Designing a minibinder for a Chloroflexota cyclic nucleotide-binding domain

The surface covered by the binder runs along a helical face of the target and onto neighbouring strands and loops, mixing nonpolar side chains with a few polar and charged ones. The target is a cyclic nucleotide-binding domain-containing protein from Chloroflexota, and the 73-residue binder meets it mainly with a sheet and a helix. All structures and binding outcomes here are computed by prediction rather than measured.

Target sequence: MDRIEVLRKSDVFHYLDDAELKEVDNMCTVEVIDAGTILFKQNRELEKLYVIQEGCVAIQLELGPTDRRQMQSAGALECVGWEATIPPFRAMTTAQALEKTTVLSFNGRALRNLYYTNPGLCCACAGGVAYVISQRLKAAFTQLMGVAHQY

Starting binder: DDYKVKKSKDGKKAELELIKVDGELILRLYLKFRYKGKTYEIEFELRFFDPFYAPFKEAVKDAGEVLKEVIEN

Predicted structure:
Amino acid sequence: MDRIEVLRKSDVFHYLDDAELKEVDNMCTVEVIDAGTILFKQNRELEKLYVIQEGCVAIQLELGPTDRRQMQSAGALECVGWEATIPPFRAMTTAQALEKTTVLSFNGRALRNLYYTNPGLCCACAGGVAYVISQRLKAAFTQLMGVAHQY
Amino acid sequence: DDYKVKKSKDGKKAELELIKVDGELILRLYLKFRYKGKTYEIEFELRFFDPFYAPFKEAVKDAGEVLKEVIEN
Repeated sequence: MDRIEVLRKSDVFHYLDDAELKEVDNMCTVEVIDAGTILFKQNRELEKLYVIQEGCVAIQLELGPTDRRQMQSAGALECVGWEATIPPFRAMTTAQALEKTTVLSFNGRALRNLYYTNPGLCCACAGGVAYVISQRLKAAFTQLMGVAHQY
Repeated sequence: DDYKVKKSKDGKKAELELIKVDGELILRLYLKFRYKGKTYEIEFELRFFDPFYAPFKEAVKDAGEVLKEVIEN
């Protein structure tokens, strides 16, 4: 799938128009990430937002030094690391590539600063990030607080 | 406009707050739950500025309704 079509169809950028997508496309970097690599760790400062072009990333909750629980996985067209654009810029979860994964990578502070120069883009991105937050919170509530314990 | 969900049942506890302080919208999350025989707590906070207010308010309320459902059951 073409890079700009990945952005257009992504959960985080699907509200952007063509001009806004071009601006976002101009600031991203393509990264290939090996299986097992940690993209970011829970409670650590988070610099990059990622949109998955191909592959799979586990979204994990660190429960203790030796306890980790996979909450979700993120695949093609899905964003991880949205926290990089919102103070206090700290990861809520740990993200780990489950397989070789190609991502479109964004400096979160740079993306946030773009909001000041393009109010329409700011509003569209806010909608996208809100959508992702809603999806992640609902999954966490279902997984952690539901009546049926999983495994 | 403040939004708050506070629920507890069977050793689980959840607090989800969305409050406005000094022009910032603040989301706070606290979860207490059991996993593999142990009790865990997590806390999380996000601070949104005004352009983000409306969509995040709706997103948080939507997630809060799911939280009410999963704890009530």

Each candidate makes replacements in the working design, the best binder so far, and is compared with it.

1. Leu67, on the binder's helix, rests against target Phe141 and Met145. What effect does p.Leu67Lys have on affinity? Predicted affinity falls sharply, and no reliable binding pose emerges. Burying a charge against these nonpolar side chains is probably too costly.

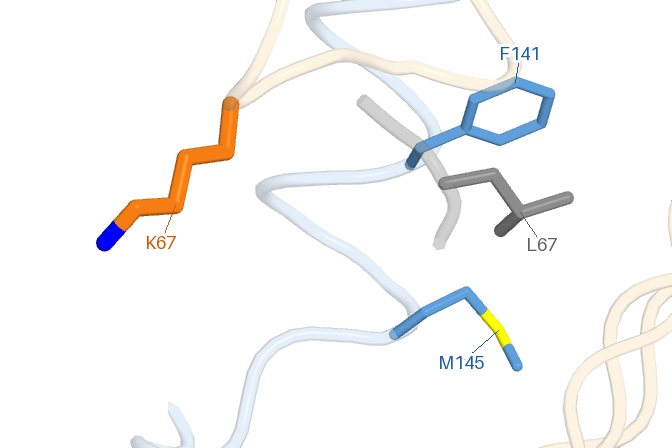
Superimposed designs show p.Leu67Lys by target Phe141 and Met145, with the old side chain gray, the new one orange and target residues blue. These views use one predicted model apiece and draw its polar contacts as dashes; the text follows the consensus of the predictions, so the two can differ.

2. Phe33, on the binder's third strand, touches target Leu61, Leu63 and Leu144. Does p.Phe33Tyr strengthen binding? No, predicted binding is far weaker, with no trustworthy pose. The added hydroxyl may find neither room nor a hydrogen-bond partner among the leucines.

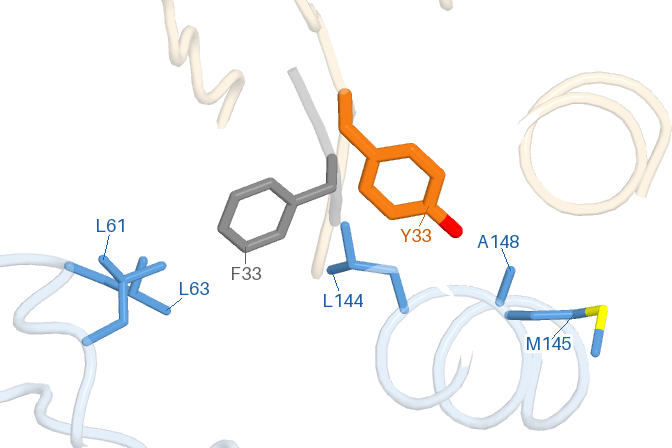
The replacement p.Phe33Tyr is shown near target Leu61, Leu63 and Leu144.

3. On the same strand, binder Leu31 meets target Phe141 and Met145. Should p.Leu31Asn be considered a downgrade? Yes, a large one in the prediction, which cannot place the binder with confidence. Asparagine is similar in size, but its polar amide likely suits this greasy patch poorly.

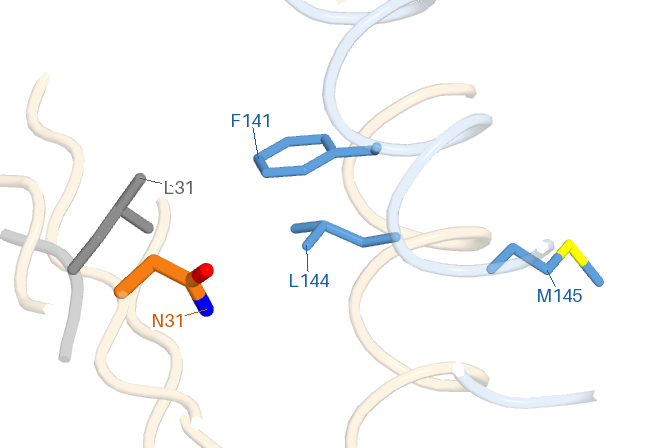
Target Phe141, Leu144 and Met145 are drawn around p.Leu31Asn.

4. Phe56, on the binder's helix, contacts target Ile86, Val129, Ala130 and Ile133. How does p.Phe56Leu alter recognition of the target? Predicted recognition improves greatly, and this becomes the working design. Leu56 keeps only Ala130 and binder Phe44 leaves target Trp82, but binder Leu16 and Leu29 gain target Leu137, and binder Leu46 gains target Met92. The smaller side chain may let the whole binder settle more snugly.

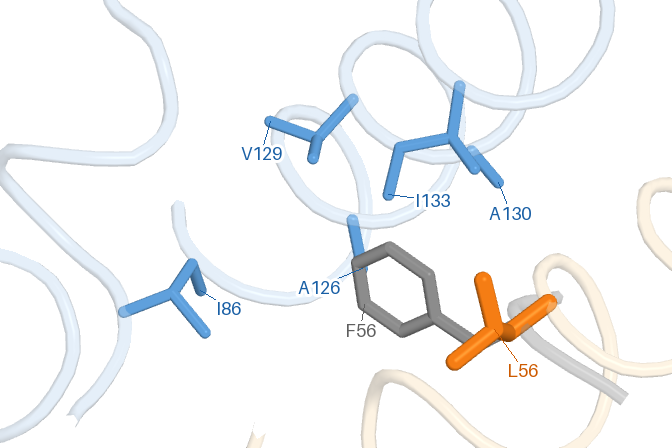
This view shows p.Phe56Leu with target Ile86, Val129, Ala130 and Ile133.

5. Phe48, on the binder's fourth strand, lies against target Ile86 and Ile133. Would p.Phe48Ile hurt the binder's grip? Yes, the modelled grip is much weaker, and the pose becomes uncertain. Isoleucine is still nonpolar, so the site probably needs the ring's reach or shape.

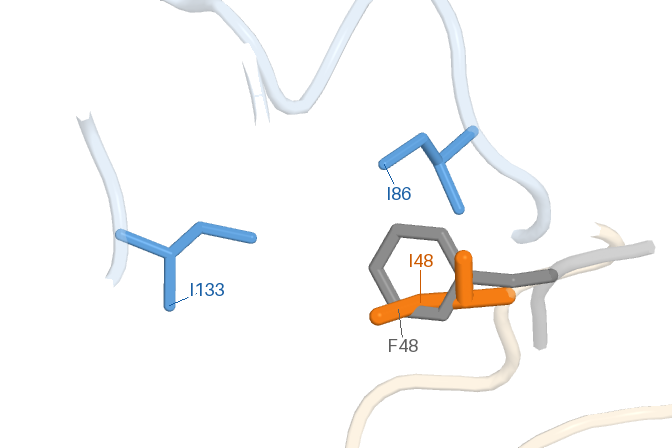
The replacement p.Phe48Ile appears beside target Ile86 and Ile133.

6. On the binder's second strand, Lys13 grazes target Met145 and Leu16 touches target Leu137 and Phe141; binder Ile71, on the helix, meets target Met145. Are p.Lys13Glu, p.Leu16Ile and p.Ile71Val together likely to hurt the interaction? No, the predicted interaction stays about the same, and the working design stands. Glu13 and Val71 behave like their predecessors, while Ile16 keeps only Phe141. Binder Ala14 gains target Phe141 and Met145, perhaps offsetting losses such as binder Asp62's hydrogen bond to target Ser134.

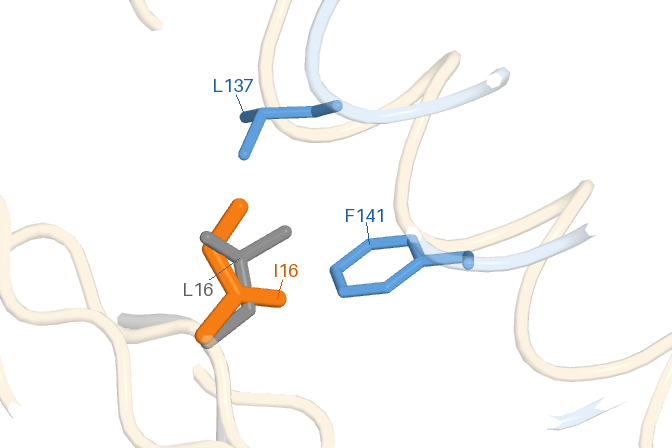
Target Leu137 and Phe141 are drawn with p.Leu16Ile.

7. Ile42, on the binder's fourth strand, touches target Leu61. What does p.Ile42Leu do to affinity? There is no discernible predicted effect, and the replacement is set aside. Leu42 makes the same contact, suggesting that either branching pattern serves.

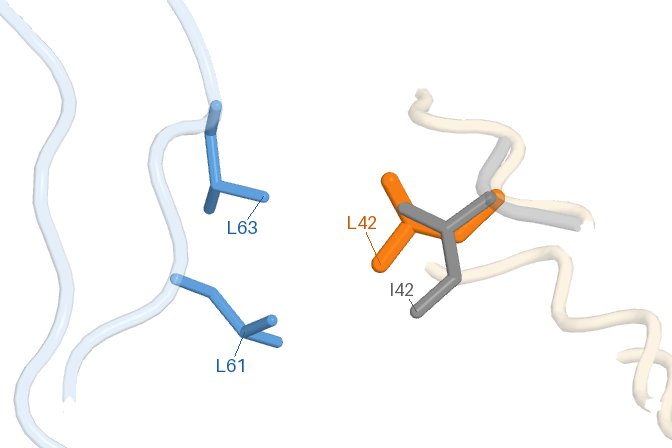
This view shows p.Ile42Leu near target Leu61 and Leu63.

8. Pro55, early in the binder's helix, sits against target Ala126 and Gly127. Does p.Pro55Tyr strengthen binding? No, predicted binding gets weaker. Tyr55 keeps those neighbours and binder Phe49 gains target Arg112, but binder Leu16 and Leu29 lose target Leu137. A bulky ring against this flat stretch may lever the binder away.

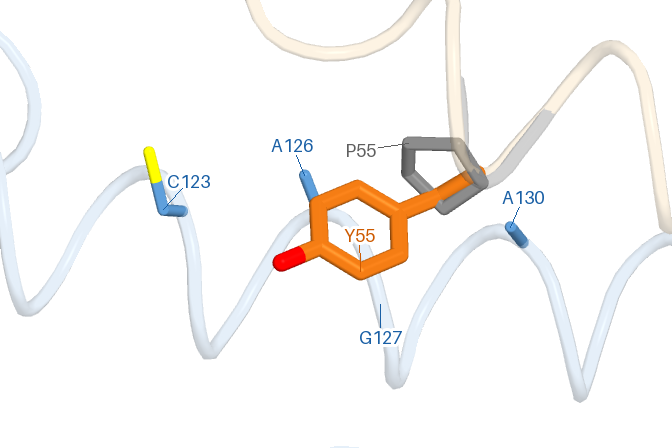
The replacement p.Pro55Tyr is shown with target Cys123, Ala126, Gly127 and Ala130.

9. Binder Leu16 touches target Leu137 and Phe141, binder Phe44 on the fourth strand touches target Met92, and binder Pro55 touches target Ala126 and Gly127. Is combining p.Leu16Met, p.Phe44Tyr and p.Pro55His a downgrade? Yes, the prediction makes it one. Tyr44 adds hydrogen bonds to target Asn43 and the Met92 backbone, but Met16 loses Leu137, and binder Tyr40 loses its hydrogen bond to target Asp67. His55 retains its neighbours yet may crowd them as tyrosine seems to, though the effects cannot be separated.

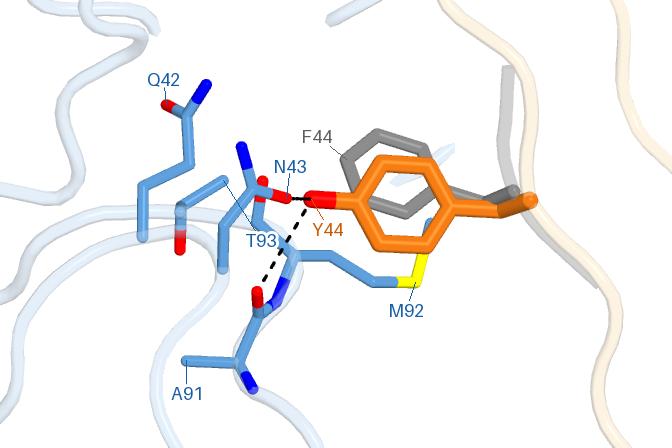
Target Gln42, Asn43 and Met92 are drawn around p.Phe44Tyr.

10. Binder Leu16 meets target Leu137 and Phe141, and binder Leu67 meets target Phe141 and Met145; Arg34, on the binder's third strand, has no lasting contact. How do p.Leu16Val, p.Arg34Leu and p.Leu67Val alter recognition? Predicted recognition worsens greatly. Each valine keeps only Phe141, and Leu34 merely brushes target Ala148. Binder Asp62 also loses its bonds to target Ser134 and Lys138. Shortening both leucines plausibly loosens the packing, though no single replacement can be blamed.

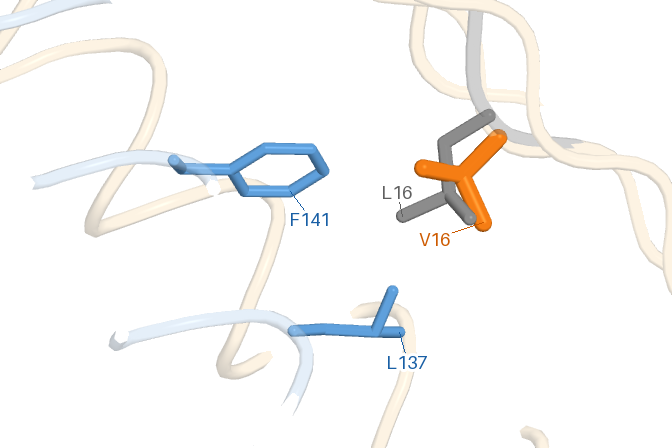
This view shows p.Leu16Val with target Leu137 and Phe141.

11. In the binder's sheet, Tyr35 rests on target Leu63 and Arg69 while Lys38 grazes target Asp67; Phe49, in a binder loop, touches target Tyr116 and Cys122. Would p.Tyr35Arg, p.Lys38Arg and p.Phe49Val hurt the grip? Yes, predicted binding weakens severely, leaving no dependable pose. Arg35 may repel target Arg69, and valine offers less surface than phenylalanine, but either explanation is tentative.

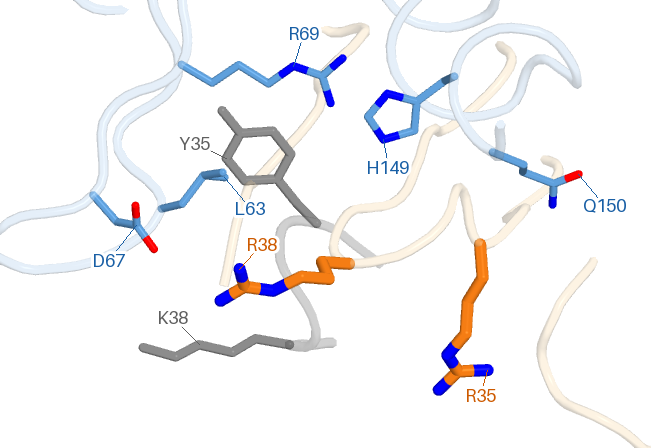
Superimposed designs show p.Tyr35Arg and p.Lys38Arg near target Leu63, Asp67 and Arg69.

12. Binder Phe33 contacts target Leu63 and Leu144. Tyr40, on the binder's fourth strand, touches target Leu63 and hydrogen-bonds to target Asp67, while Phe52, on its helix, meets target Ile86, Ala126 and Val129. Are p.Phe33Leu, p.Tyr40Phe and p.Phe52Ile likely to hurt the interaction? Yes, the predicted harm is large, and no convincing pose remains. Two rings and a hydrogen-bonding hydroxyl disappear at once, and any of these losses could matter.

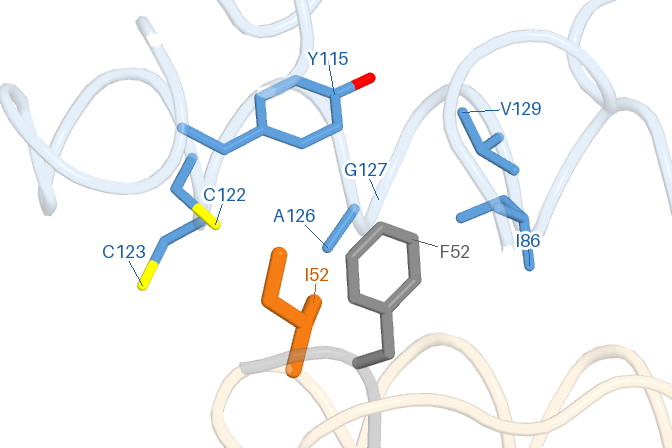
Superimposed designs show p.Phe52Ile among target Ile86, Tyr115, Ala126 and Val129.

13. With binder Phe33 lying against target Leu63 and Leu144, what effect does p.Phe33His have on affinity? Predicted affinity decreases. His33 holds only Leu144, and binder Tyr35 also loses target Leu63, although binder Ile42 picks it up. As with tyrosine, a more polar ring seems ill suited to these leucines.

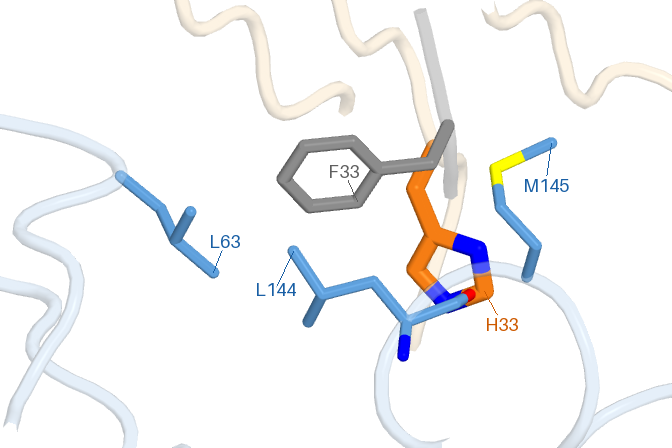
Target Leu63, Leu144 and Met145 are drawn around p.Phe33His.

14. Binder Phe44 touches target Met92, binder Phe49 touches target Tyr116 and Cys122, and Pro51, on the binder's helix, also meets target Cys122. Do p.Phe44Ile, p.Phe49Pro and p.Pro51Glu strengthen binding? No, predicted binding gets weaker. Ile44 and Glu51 preserve their contacts, but Pro49 only skims target Ile86, Arg112 and Tyr116. Losing the loop's ring is a plausible cause, though it is not tested alone.

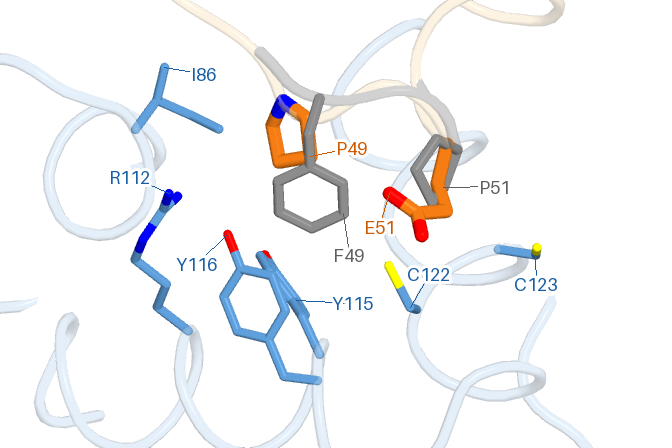
This view shows p.Phe49Pro and p.Pro51Glu near target Arg112, Tyr116 and Cys122.

15. Lys9, on the binder's first strand, has no persistent contact. On its fourth strand, Ile42 touches target Leu61 and Leu46 meets target Trp82, Ile86 and Met92. Is combining p.Lys9Arg, p.Ile42Leu and p.Leu46Phe a downgrade? No, it is a predicted upgrade and becomes the working design. Arg9 brushes target Val147, Leu42 keeps Leu61, and Phe46 adds target Glu83 to the earlier contacts. Since p.Ile42Leu alone changes little, fuller packing by the ring is an attractive explanation, but Phe46 is never isolated.

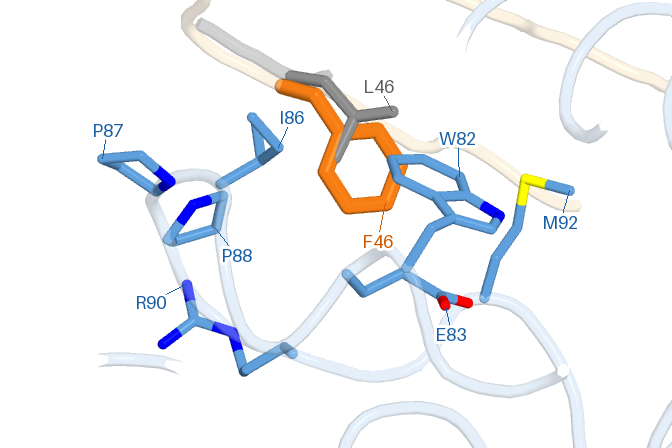
The replacement p.Leu46Phe is shown with target Trp82, Glu83, Ile86 and Met92.

16. Binder Phe48 still rests on target Ile86 and Ile133. How does p.Phe48Ser alter recognition? Predicted recognition is far worse. Ser48 only grazes target Ile86 and Arg112, while binder Phe49 loses target Tyr116 and binder Pro51 loses target Cys122. Together with the isoleucine result, this suggests that the large ring anchors its surroundings.

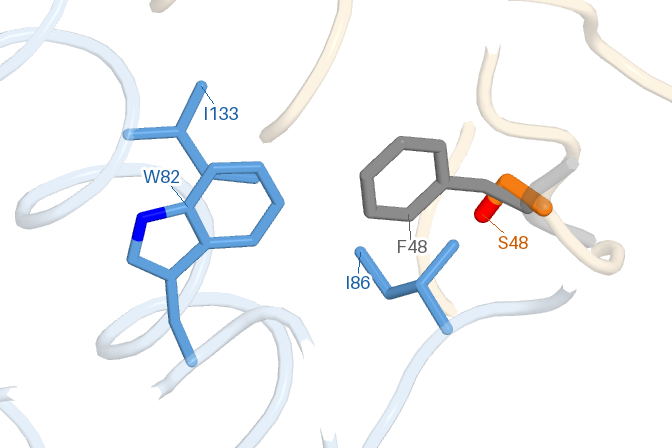
Target Trp82, Ile86 and Ile133 are drawn around p.Phe48Ser.

17. In the binder's sheet, Lys12 touches target Met145 and Lys32 grazes it; Ala63, on the binder's helix, meets target Leu137 and Phe141. Would p.Lys12Gln, p.Lys32Leu and p.Ala63Lys hurt the grip? Yes, they are predicted to weaken it. Gln12 adds a hydrogen bond to the Met145 backbone, and Leu32 stays marginal. Lys63 trades Phe141 for target Ser134 and Lys138, and binder Asp62 loses its hydrogen bond to Ser134. Crowding and like charges could explain this, though the other replacements may contribute.

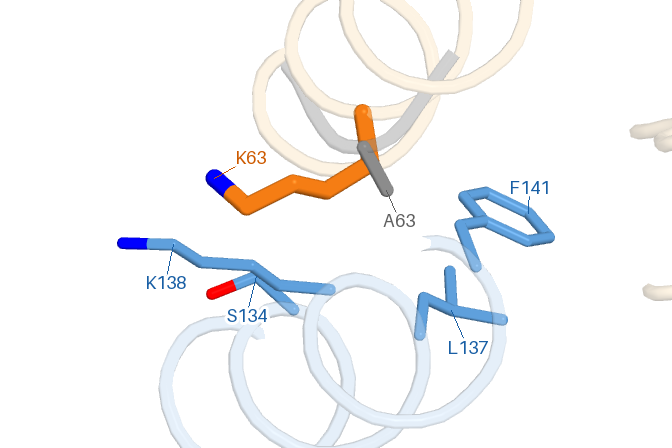
This view shows p.Ala63Lys with target Ser134, Leu137, Lys138 and Phe141.

18. Binder Leu31 touches target Phe141 and Met145, binder Tyr35 touches target Leu63 and Arg69, and binder Phe49 touches target Tyr115, Tyr116 and Cys122. Are p.Leu31Val, p.Tyr35Arg and p.Phe49Leu likely to hurt the interaction? Yes, the predicted damage is large, and the binder adopts a different pose. Val31 now meets target Cys123, Arg35 hydrogen-bonds to the backbone of target Tyr116, and Leu49 makes no lasting contact. Weakening several separate footholds probably undoes the original arrangement.

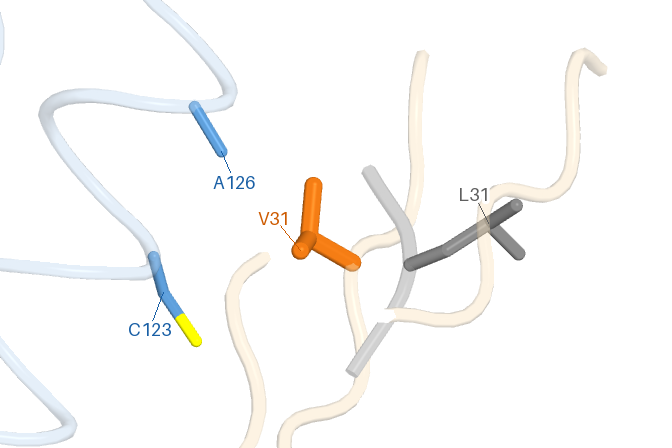
Superimposed designs show p.Leu31Val with target Cys123 and Ala126.

The best design overall is candidate 15, carrying p.Lys9Arg, p.Ile42Leu, p.Leu46Phe and p.Phe56Leu. It is predicted to bind far better than the starting binder, with a confidently modelled interface.

Final binder: DDYKVKKSRDGKKAELELIKVDGELILRLYLKFRYKGKTYELEFEFRFFDPFYAPLKEAVKDAGEVLKEVIEN

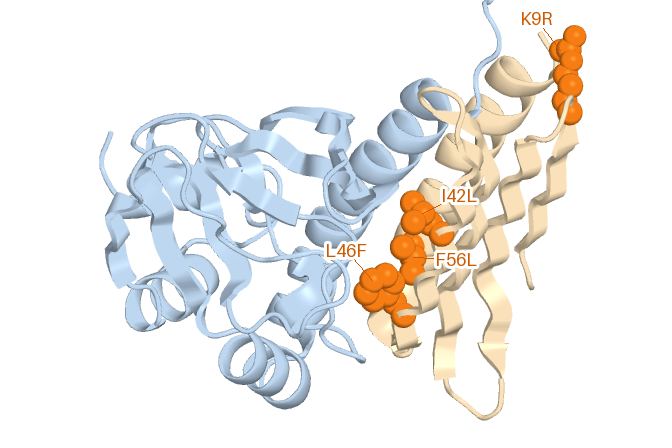
The final complex shows the target in pale blue and the binder in pale orange, with side chains that differ from the start as orange spheres.

The predictions favor a broad nonpolar interface with carefully matched sizes. Binder Leu31 and Leu67 cover target Phe141 and Met145, supported by binder Leu16, Leu29 and Val70. Phenylalanine is favored at binder position 33, against target Leu63 and Leu144, and at position 48, against target Ile86 and Ile133. Along the binder's helix, less bulk does better: leucine at 56 and proline at 55, with alanine tentatively preferred at 63. Binder position 42 accepts leucine or isoleucine.

Combined replacements give weaker support for binder Phe46, Phe49, Phe52 and Tyr35. The modelled interface also retains polar links from binder Tyr40 to target Asp67, from binder Asp62 to target Ser134 and Lys138, and between the backbones of binder Arg47 and target Pro87. The predictions argue against polar or charged groups at binder positions 31, 33 and 67, smaller side chains at 48, and bulky rings at 55 or 56.